A tyrosine on a surface loop is the landmark of this site on a bacterial DNA-binding protein of the MmcQ/YjbR family. Around it lie hydrophobic side chains, several histidines and some basic residues. The design facing it is an 83-residue helical minibinder.

Target sequence: MAKKPEIERRGRSAERAALRHPSLASIEKHLARVRAIALAMPGASERKSHGEPTFFVGKRVFAMMSIDHHEDGRLAVLVPLAEGEQERLLAENPKRYYYPAYVGPSGWVGIHLSRISDAGLKRHVAAAWALVAPKKRPGR

Starting binder: DSSWEDLKDVKNLEDLDAVAALLARAFKAKQFSEFFYFLELIERAFDKSKDPELRREIIKRMKAVFKKNKIPVTPYWKDIFNQ

Predicted complex (target, then binder):
């Protein structure tokens, strides 16, 4: 079809179109993993009416799915990190972590979901939640 | 508030102006959920539109928005900007 946008309008992006892209089954599996972990966090909610699945505490985002964004072949969750952690993780495990578009300059990292255990994912999601959750809690 | 969630498409220049402004505001405020939502609307409009004027204005407006707000230019937008 001459009107296929990905082929004709994206001739310059043919390399991305040739990448291996996640299957529906893989997307469903890993989204379920992230949902189970993120929605267990105190006060967590998910917006289901726009964009990619995104997880909030109050009005603050602590995790966002990135599902084959611009046909990049990735199936990932994006999380904010404490200062210095982005550079460290990218250097130490570049097969698991990547520098995400748009939010990378703000200290976020992309986590390849097929390359992280549930325990590792939970640690990252919990740390992200703790970074952004409201800080005015009564002490004991 | 949910008013921006009512924007479903960019079909004309008025929609483009409204969504581009909301996109820029969301990026500056680090409201990344809203940013990605508005960005997706404009990307879909560019990919689907057969209106040469709308396509030209998307390129023009988005170049300006990315530069003014220091939004990183991804390979997808670099290809579009270099048409």
């Amino acid at each position: 079809m001459a009107k296929k946008p990905e082929i004709e309008r994206r001739g310059r992006s043919a390399e991305r179109a040739a990448l291996r892209h996640p299957s529906l089954a893989s997307i469903e599996k890993h989204l379920a993993r992230v949902r189970a972990i993120a929605l267990a966090m105190p006060g967590a909610s998910e917006r289901k009416s726009h964009g990619e699945p995104t997880f909030f505490v109050g009005k603050r985002v602590f995790a966002m799915m990135s599902i084959d964004h611009h046909e990049d072949g990735r199936l990932a969750v994006l999380v904010p990190l404490a200062e210095g952690e982005q550079e460290r993780l990218l250097a130490e495990n570049p097969k698991r972590y990547y520098y995400p578009a748009y939010v990378g300059p703000s200290g976020w990292v992309g986590i390849h979901l097929s390359r992280i255990s549930d325990a590792g994912l939970k640690r990252h999601v919990a740390a992200a939640w703790a970074l952004v959750a409201p800080k005015k809690r009564p002490g004991r | 508030d949910s008013s921006w969630e009512d924007l479903k498409d960019v079909k004309n220049l008025e929609d483009l102006d409204a969504v581009a402004a909301l996109l820029a505001r969301a990026f500056k405020a680090k409201q990344f959920s809203e940013f990605f939502y508005f960005l997706e609307l404009i990307e879909r409009a560019f990919d689907k539109s057969k209106d040469p004027e709308l396509r030209r204005e998307i390129i023009k407006r988005m170049k300006a928005v990315f530069k003014k707000n220091k939004i990183p230019v991804t390979p997808y937008w670099k290809d579009i900007f270099n048409q």

Every structure and binding effect described here is computed, and none is measured.

That tyrosine is the target's Tyr102, and the binder initially surrounds it with Phe35, Phe36, Leu39, Phe66, Ile71, Pro72 and Thr74. Each mutant is built on the current lead, the best design so far, and compared with it. Substitutions are always in the binder.

Gain, loss or no change from p.Glu40Gln + p.Phe46Asp? Both sit in the binder's second helix, where Glu40 grazes the target's Gly51 and Phe46 makes no consistent target contact.

Prediction: a large loss. No reliable bound structure emerges. Replacing a phenylalanine with a charge may disturb the binder's own packing, though the glutamine could also be responsible.

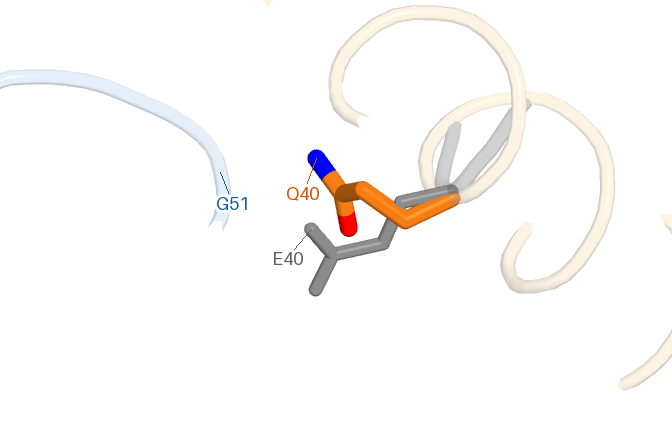
The p.Glu40Gln substitution near Gly51, overlaid on the earlier pose, with the old side chain gray, the new one orange and target residues blue. Each close-up shows one of several predicted models, with close polar atoms joined by dashes; a bond that most other predictions lack is treated as absent in the text.

What verdict describes the binding consequence of p.Phe27Tyr + p.Glu40Trp? Phe27, in the first helix, brushes the target's Tyr102, while Glu40 lies by its Gly51.

Prediction: decline. The model cannot place this mutant with confidence. Both replacements add bulk and might crowd their surroundings, but such light starting contacts explain little.

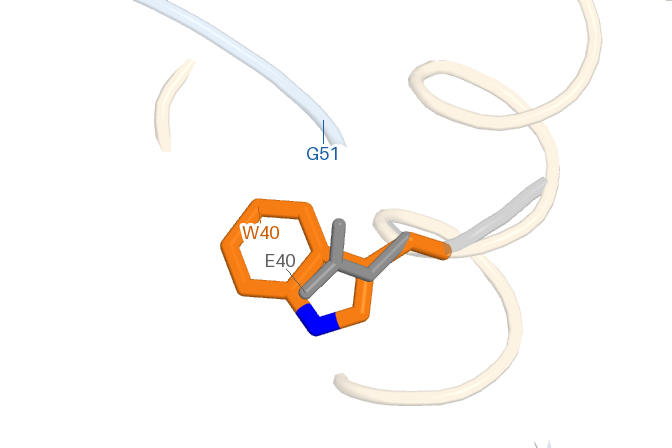
The p.Glu40Trp substitution near the target's Gly51, overlaid on the earlier pose.

Is p.Ser33Thr + p.Phe35Tyr an upgrade or a downgrade for binding? In the second helix, Ser33 rests against the target's Phe56 and Phe35 against its Tyr102.

Prediction: a steep downgrade. The binding mode becomes uncertain. An added methyl and an added hydroxyl look modest, yet a snug interface may lack room for one or both.

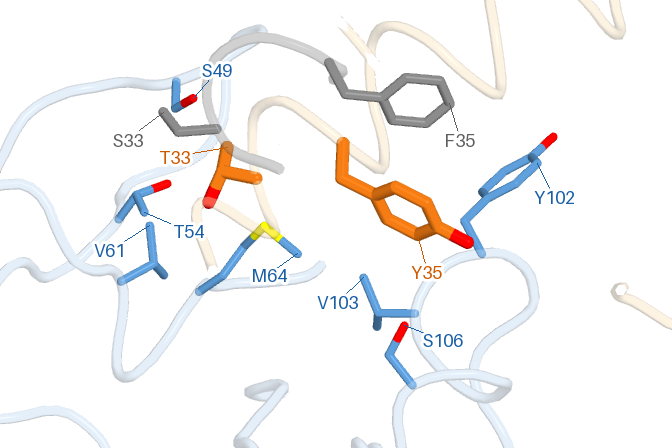
The p.Ser33Thr + p.Phe35Tyr substitutions, with target residues including Ser49, Val61, Met64 and Tyr102.

How does p.Asp1Gln + p.Glu43Ser compare with the current lead? The N-terminal Asp1 skims the target's Lys59. Glu43, in the second helix, lies against the target's His70 and hydrogen-bonds to it.

Prediction: it probably underperforms by a wide margin. No convincing complex forms in the model. Serine may be too short to reach the histidine, although the terminal change is not tested separately.

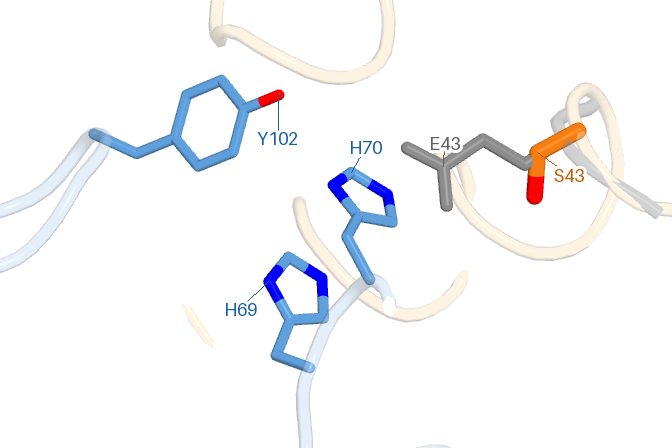
The p.Glu43Ser substitution with the target's His69, His70 and Tyr102, overlaid on the earlier pose.

Does p.Trp4Thr + p.Tyr76Glu strengthen or weaken the complex? Trp4, in the opening loop, has only a glancing contact with the target's Arg47. Tyr76, in the fourth helix, leans on the target's Arg10 and His70.

Prediction: it weakens the complex. Glutamate could in principle pair with arginine, but no dependable pose appears. Losing either aromatic ring may cost useful packing.

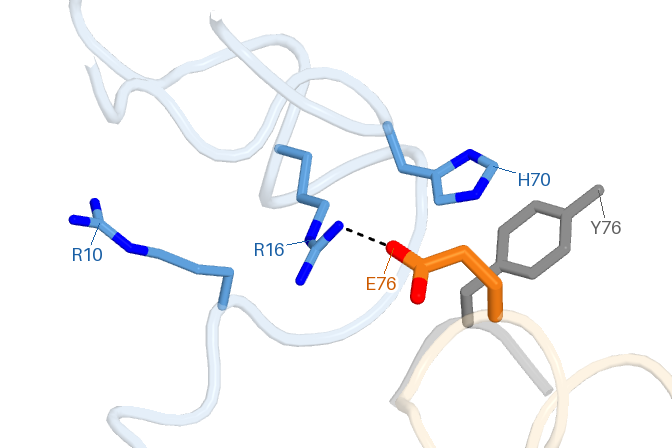
The p.Tyr76Glu substitution with the target's Arg10, Arg16 and His70.

Gain, loss or no change from p.Lys50Arg? The binder's Lys50 occupies a loop and has no lasting contact with the target.

Prediction: essentially no change. Arginine keeps the positive charge and finds no regular partner either. The pose shifts and the binder's Glu5 loses its salt bridge to the target's Arg47, which suggests that this bridge is dispensable. The current lead stays.

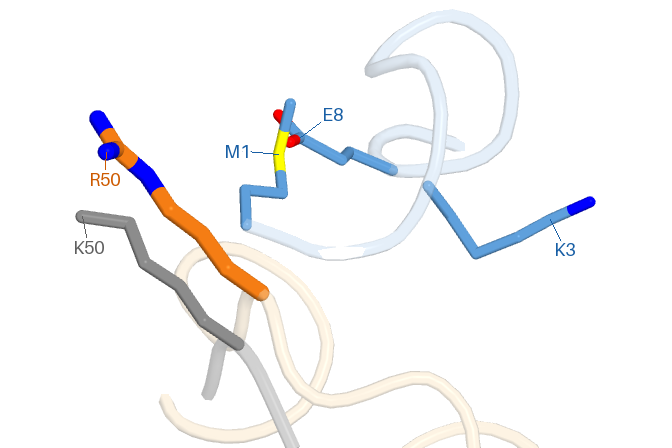
The p.Lys50Arg substitution with the target's Met1, Lys3 and Glu8.

What does p.Phe35Asn + p.Glu43Gln do to binding? These second-helix residues meet different target loops: Phe35 presses on Tyr102, and Glu43 hydrogen-bonds to His70.

Prediction: decline. The mutant has no well-defined placement. Asparagine removes a hydrophobic face beside the tyrosine, and glutamine keeps glutamate's length without its charge. Either could matter.

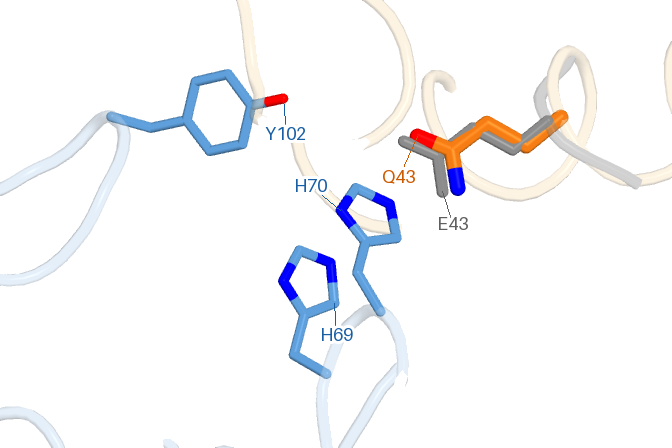
The p.Glu43Gln substitution with the target's His69, His70 and Tyr102, overlaid on the earlier pose.

Upgrade or downgrade: where does p.Phe32Gln + p.Asp79Phe land? Phe32, in the second helix, nestles among the target's Met64, Val103, Ser106 and Trp108. Asp79, in the fourth, just reaches the target's Arg12.

Prediction: a major downgrade. No trustworthy pose remains. Putting a polar amide into that largely hydrophobic patch is the likelier cause, though the new phenylalanine may contribute.

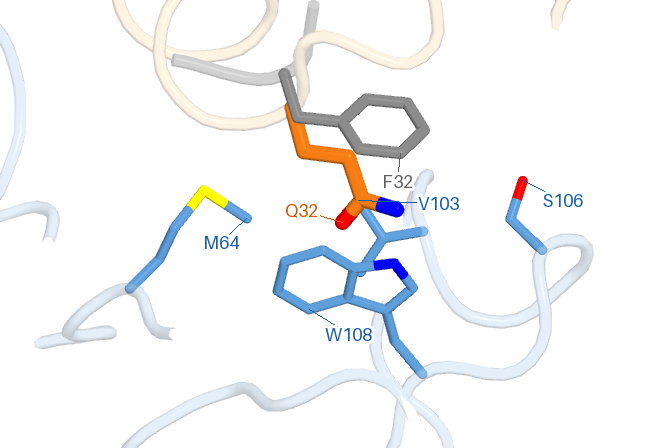
The p.Phe32Gln substitution with the target's Met64, Val103, Ser106 and Trp108, overlaid on the earlier pose.

How does p.Glu43Gln + p.Tyr76Asp fare against the current lead? Both original residues contact the target's His70, and Tyr76 also touches its Arg10.

Prediction: it probably falls far short. The model again leaves the docking unresolved. Altering a hydrogen-bond partner and an aromatic neighbor together may remove too much support around His70.

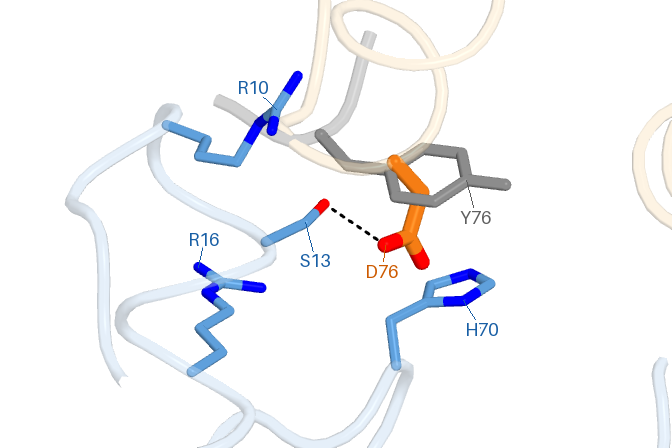
The p.Tyr76Asp substitution with the target's Arg10, Ser13, Arg16 and His70.

Does p.Ala29Glu + p.Thr74Glu tighten or loosen the complex? Ala29, in the first helix, has no regular target contact. Thr74, in the loop before the fourth helix, sits against the target's Tyr102 and hydrogen-bonds to it.

Prediction: it tightens the complex, and the mutant becomes the current lead. Glu74 keeps both interactions and adds a hydrogen bond to the target's His69, although the binder's Pro72 slips off Tyr102. Glu29 makes no steady contact. The longer reach of Glu74 is a plausible explanation, but the pair is only tested together.

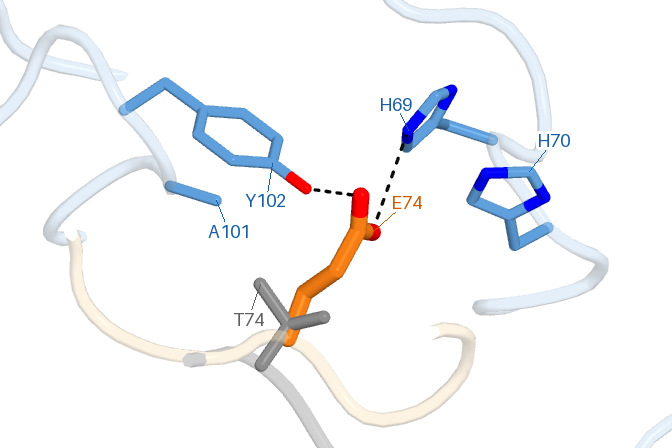
The p.Thr74Glu substitution with the target's His69, His70, Ala101 and Tyr102.

Gain, loss or no change from p.Glu40Gly + p.Leu54Phe? In the current lead, Glu40 rests on the target's His50. Leu54, in the third helix, does not engage the target consistently.

Prediction: a heavy loss. The complex cannot be modelled confidently. Glycine gives up the side chain that meets the histidine and may loosen the helix, while phenylalanine could strain the binder's fold.

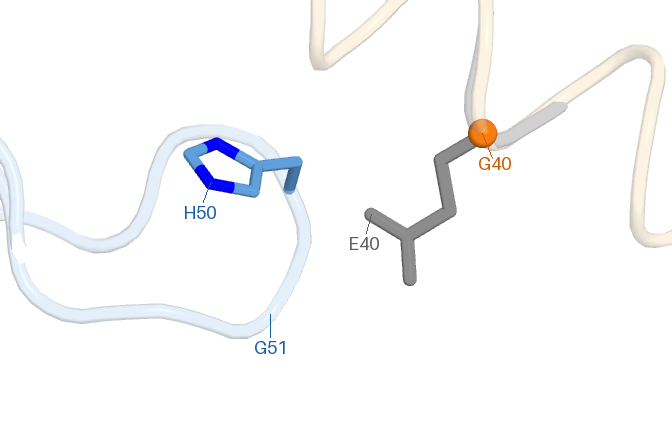
The p.Glu40Gly substitution with the target's His50 and Gly51, overlaid on the earlier pose.

Which word sums up the effect of p.Ser33Gly on binding? Ser33 lies against the target's Phe56, and its backbone now hydrogen-bonds to the target's Ser49.

Prediction: improvement, so the glycine is carried forward. Gly33 only brushes the target's Phe56 and Val61, while the binder's Glu74 gains packing against the target's His70. Removing the side chain may let the helix settle more comfortably, which would also fit the poor showing of the mutant with the larger threonine here.

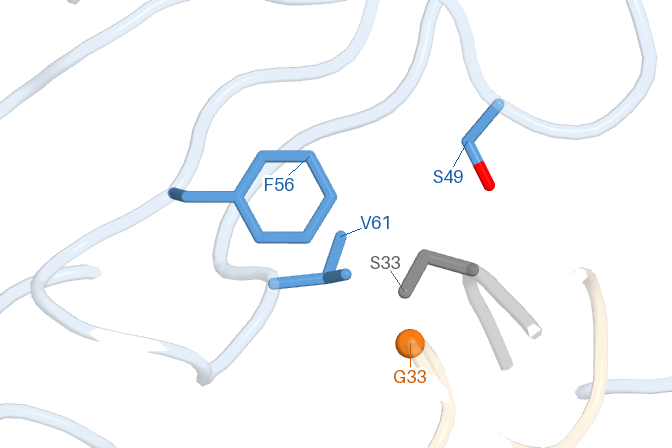
The p.Ser33Gly substitution with the target's Ser49, Phe56 and Val61.

For binding, is p.Leu39Val + p.Trp77Ile a step up or a step down? Leu39, in the second helix, contacts the target's His50 and Tyr102. Trp77, in the fourth, lightly touches Tyr102.

Prediction: a long step down. Val39 loses His50 and, like Ile77, only grazes Tyr102. The pose shifts, and the binder's Glu74 loses its hydrogen bonds to the target's His69 and His70, along with its packing on His70. The smaller side chains probably leave the space around the tyrosine underfilled.

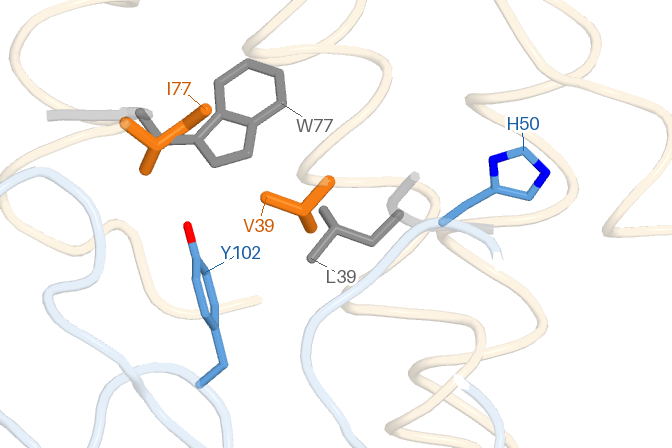
The p.Leu39Val + p.Trp77Ile substitutions with the target's His50 and Tyr102.

How does p.Tyr76Leu measure up to the current lead? Here the ring of Tyr76 lies against the target's His70.

Prediction: it probably underperforms. Leucine still meets His70, and the backbone of the binder's Gly33 gains a hydrogen bond to the target's Ser49. However, the binder's Glu74 loses its bond to His69 and its packing on His70. Tyrosine may help hold this corner in place in a way that leucine and the acids tried earlier do not.

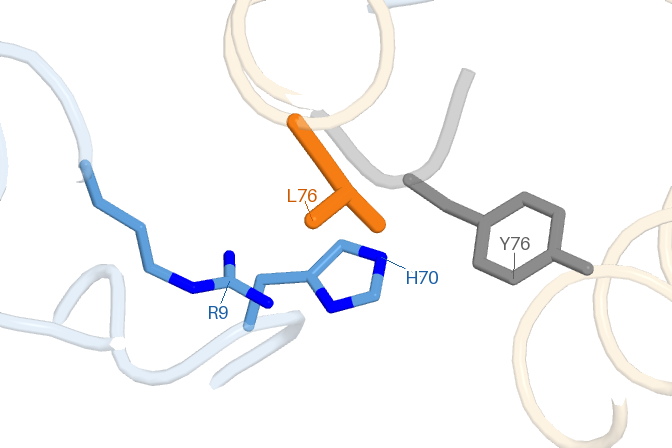
The p.Tyr76Leu substitution with the target's Arg9 and His70.

Does p.Lys30Arg + p.Tyr37Asp make the complex stronger or weaker? Lys30, in the loop before the second helix, skims the target's Arg60 and Ser106. Tyr37, within that helix, started against the target's His50 but now has no steady contact.

Prediction: stronger, and both substitutions are kept. Arg30 packs against Ser106 and hydrogen-bonds to its backbone. Asp37 forms a salt bridge with the target's Arg47 and a hydrogen bond with its Ser49. Elsewhere, the binder's Glu40 bonds to the backbone of His50, and its Val73 and Trp77 settle onto Tyr102. Both replacements find complementary polar partners, so either may drive the gain.

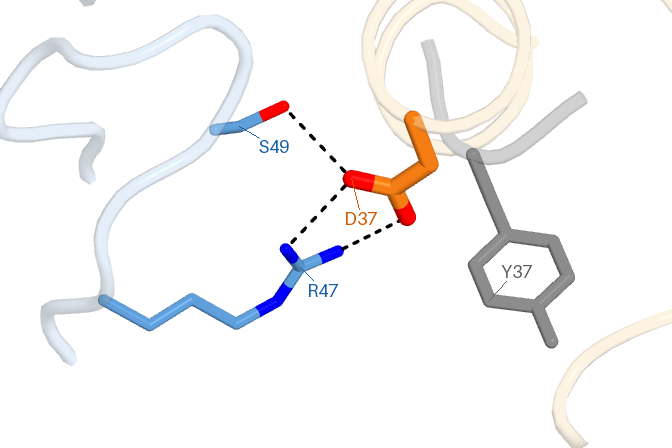
The p.Tyr37Asp substitution with the target's Arg47 and Ser49.

Gain, loss or no change from p.Ala24Glu + p.Gln31Asp? Neither Ala24, in the first helix, nor Gln31, in the following loop, contacts the target consistently.

Prediction: a gain, making this the current lead. Glu24 still has no partner, while Asp31 just reaches the target's Lys59 and Arg60. The backbone of the binder's Arg30 gains a hydrogen bond to Arg60. Extra negative charge near this basic patch may help, though neither substitution is isolated.

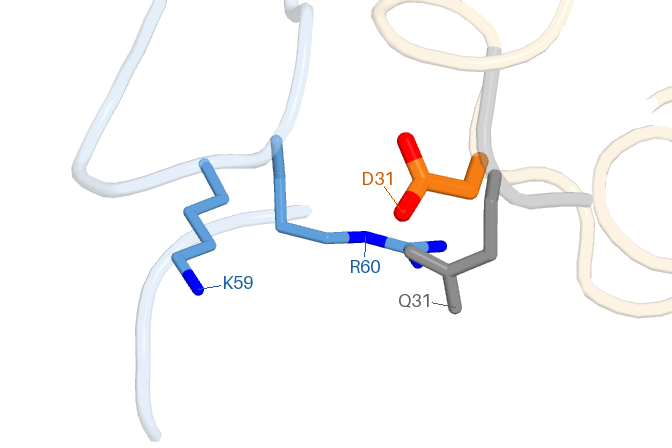
The p.Gln31Asp substitution with the target's Lys59 and Arg60.

What is the binding effect of p.Asp1Gly? In the current lead, the N-terminal Asp1 has no persistent target contact.

Prediction: none, or close to it. Glycine makes no steady contact either, so this end of the binder probably contributes little. The substitution is not kept.

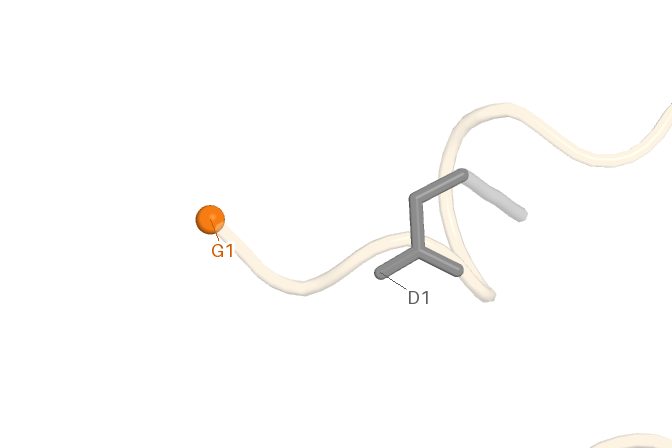
The p.Asp1Gly substitution, with the old binder overlaid on the new pose and no target residue close enough to draw.

The best design overall carries p.Ala24Glu + p.Ala29Glu + p.Lys30Arg + p.Gln31Asp + p.Ser33Gly + p.Tyr37Asp + p.Thr74Glu. It is predicted to bind far better than the starting design, with a confidently modelled interface.

Final binder: DSSWEDLKDVKNLEDLDAVAALLERAFKERDFGEFFDFLELIERAFDKSKDPELRREIIKRMKAVFKKNKIPVEPYWKDIFNQ

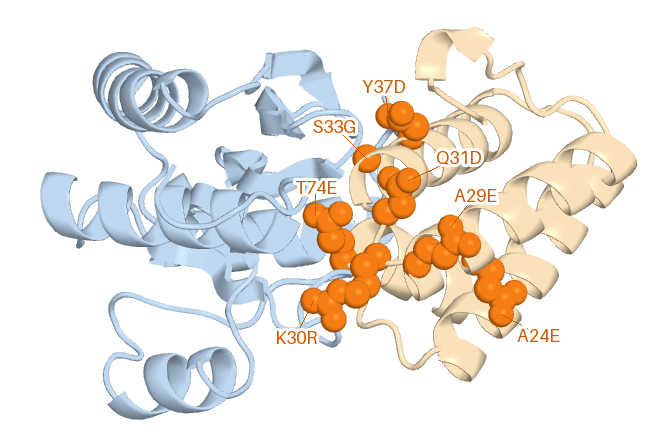
The final complex, with the target pale blue, the binder pale orange and the side chains that differ from the start as orange spheres.

For this target, the predictions favor a well-filled hydrophobic center. The binder's Phe35, Phe36, Leu39, Phe66, Ile71, Pro72, Val73 and Trp77 surround the target's Tyr102. The binder's Phe32 covers the target's Val103, Ser106 and Trp108, and Phe36 also reaches its Met64. Facing the target's Phe56, glycine is preferred at binder position 33.

Around that center, they favor polar side chains matched to the target. Long acids suit its histidines: the binder's Glu40 and Glu43 meet His50 in the final model, while Glu74 links His69 with Tyr102, beside an aromatic Tyr76 on His70. A short acid at binder position 37 suits the target's Arg47 and Ser49, arginine at 30 reaches the backbone of its Ser106, and an acid at 31 may complement its Lys59 and Arg60.

The predictions argue against polar replacements for the binder's Phe32 and Phe35, extra bulk at 33, smaller side chains at 39 and 77, and giving up Glu40, Glu43 or Tyr76. Of these warnings, only those at 33 and 76 draw support from single substitutions, so the rest are more tentative.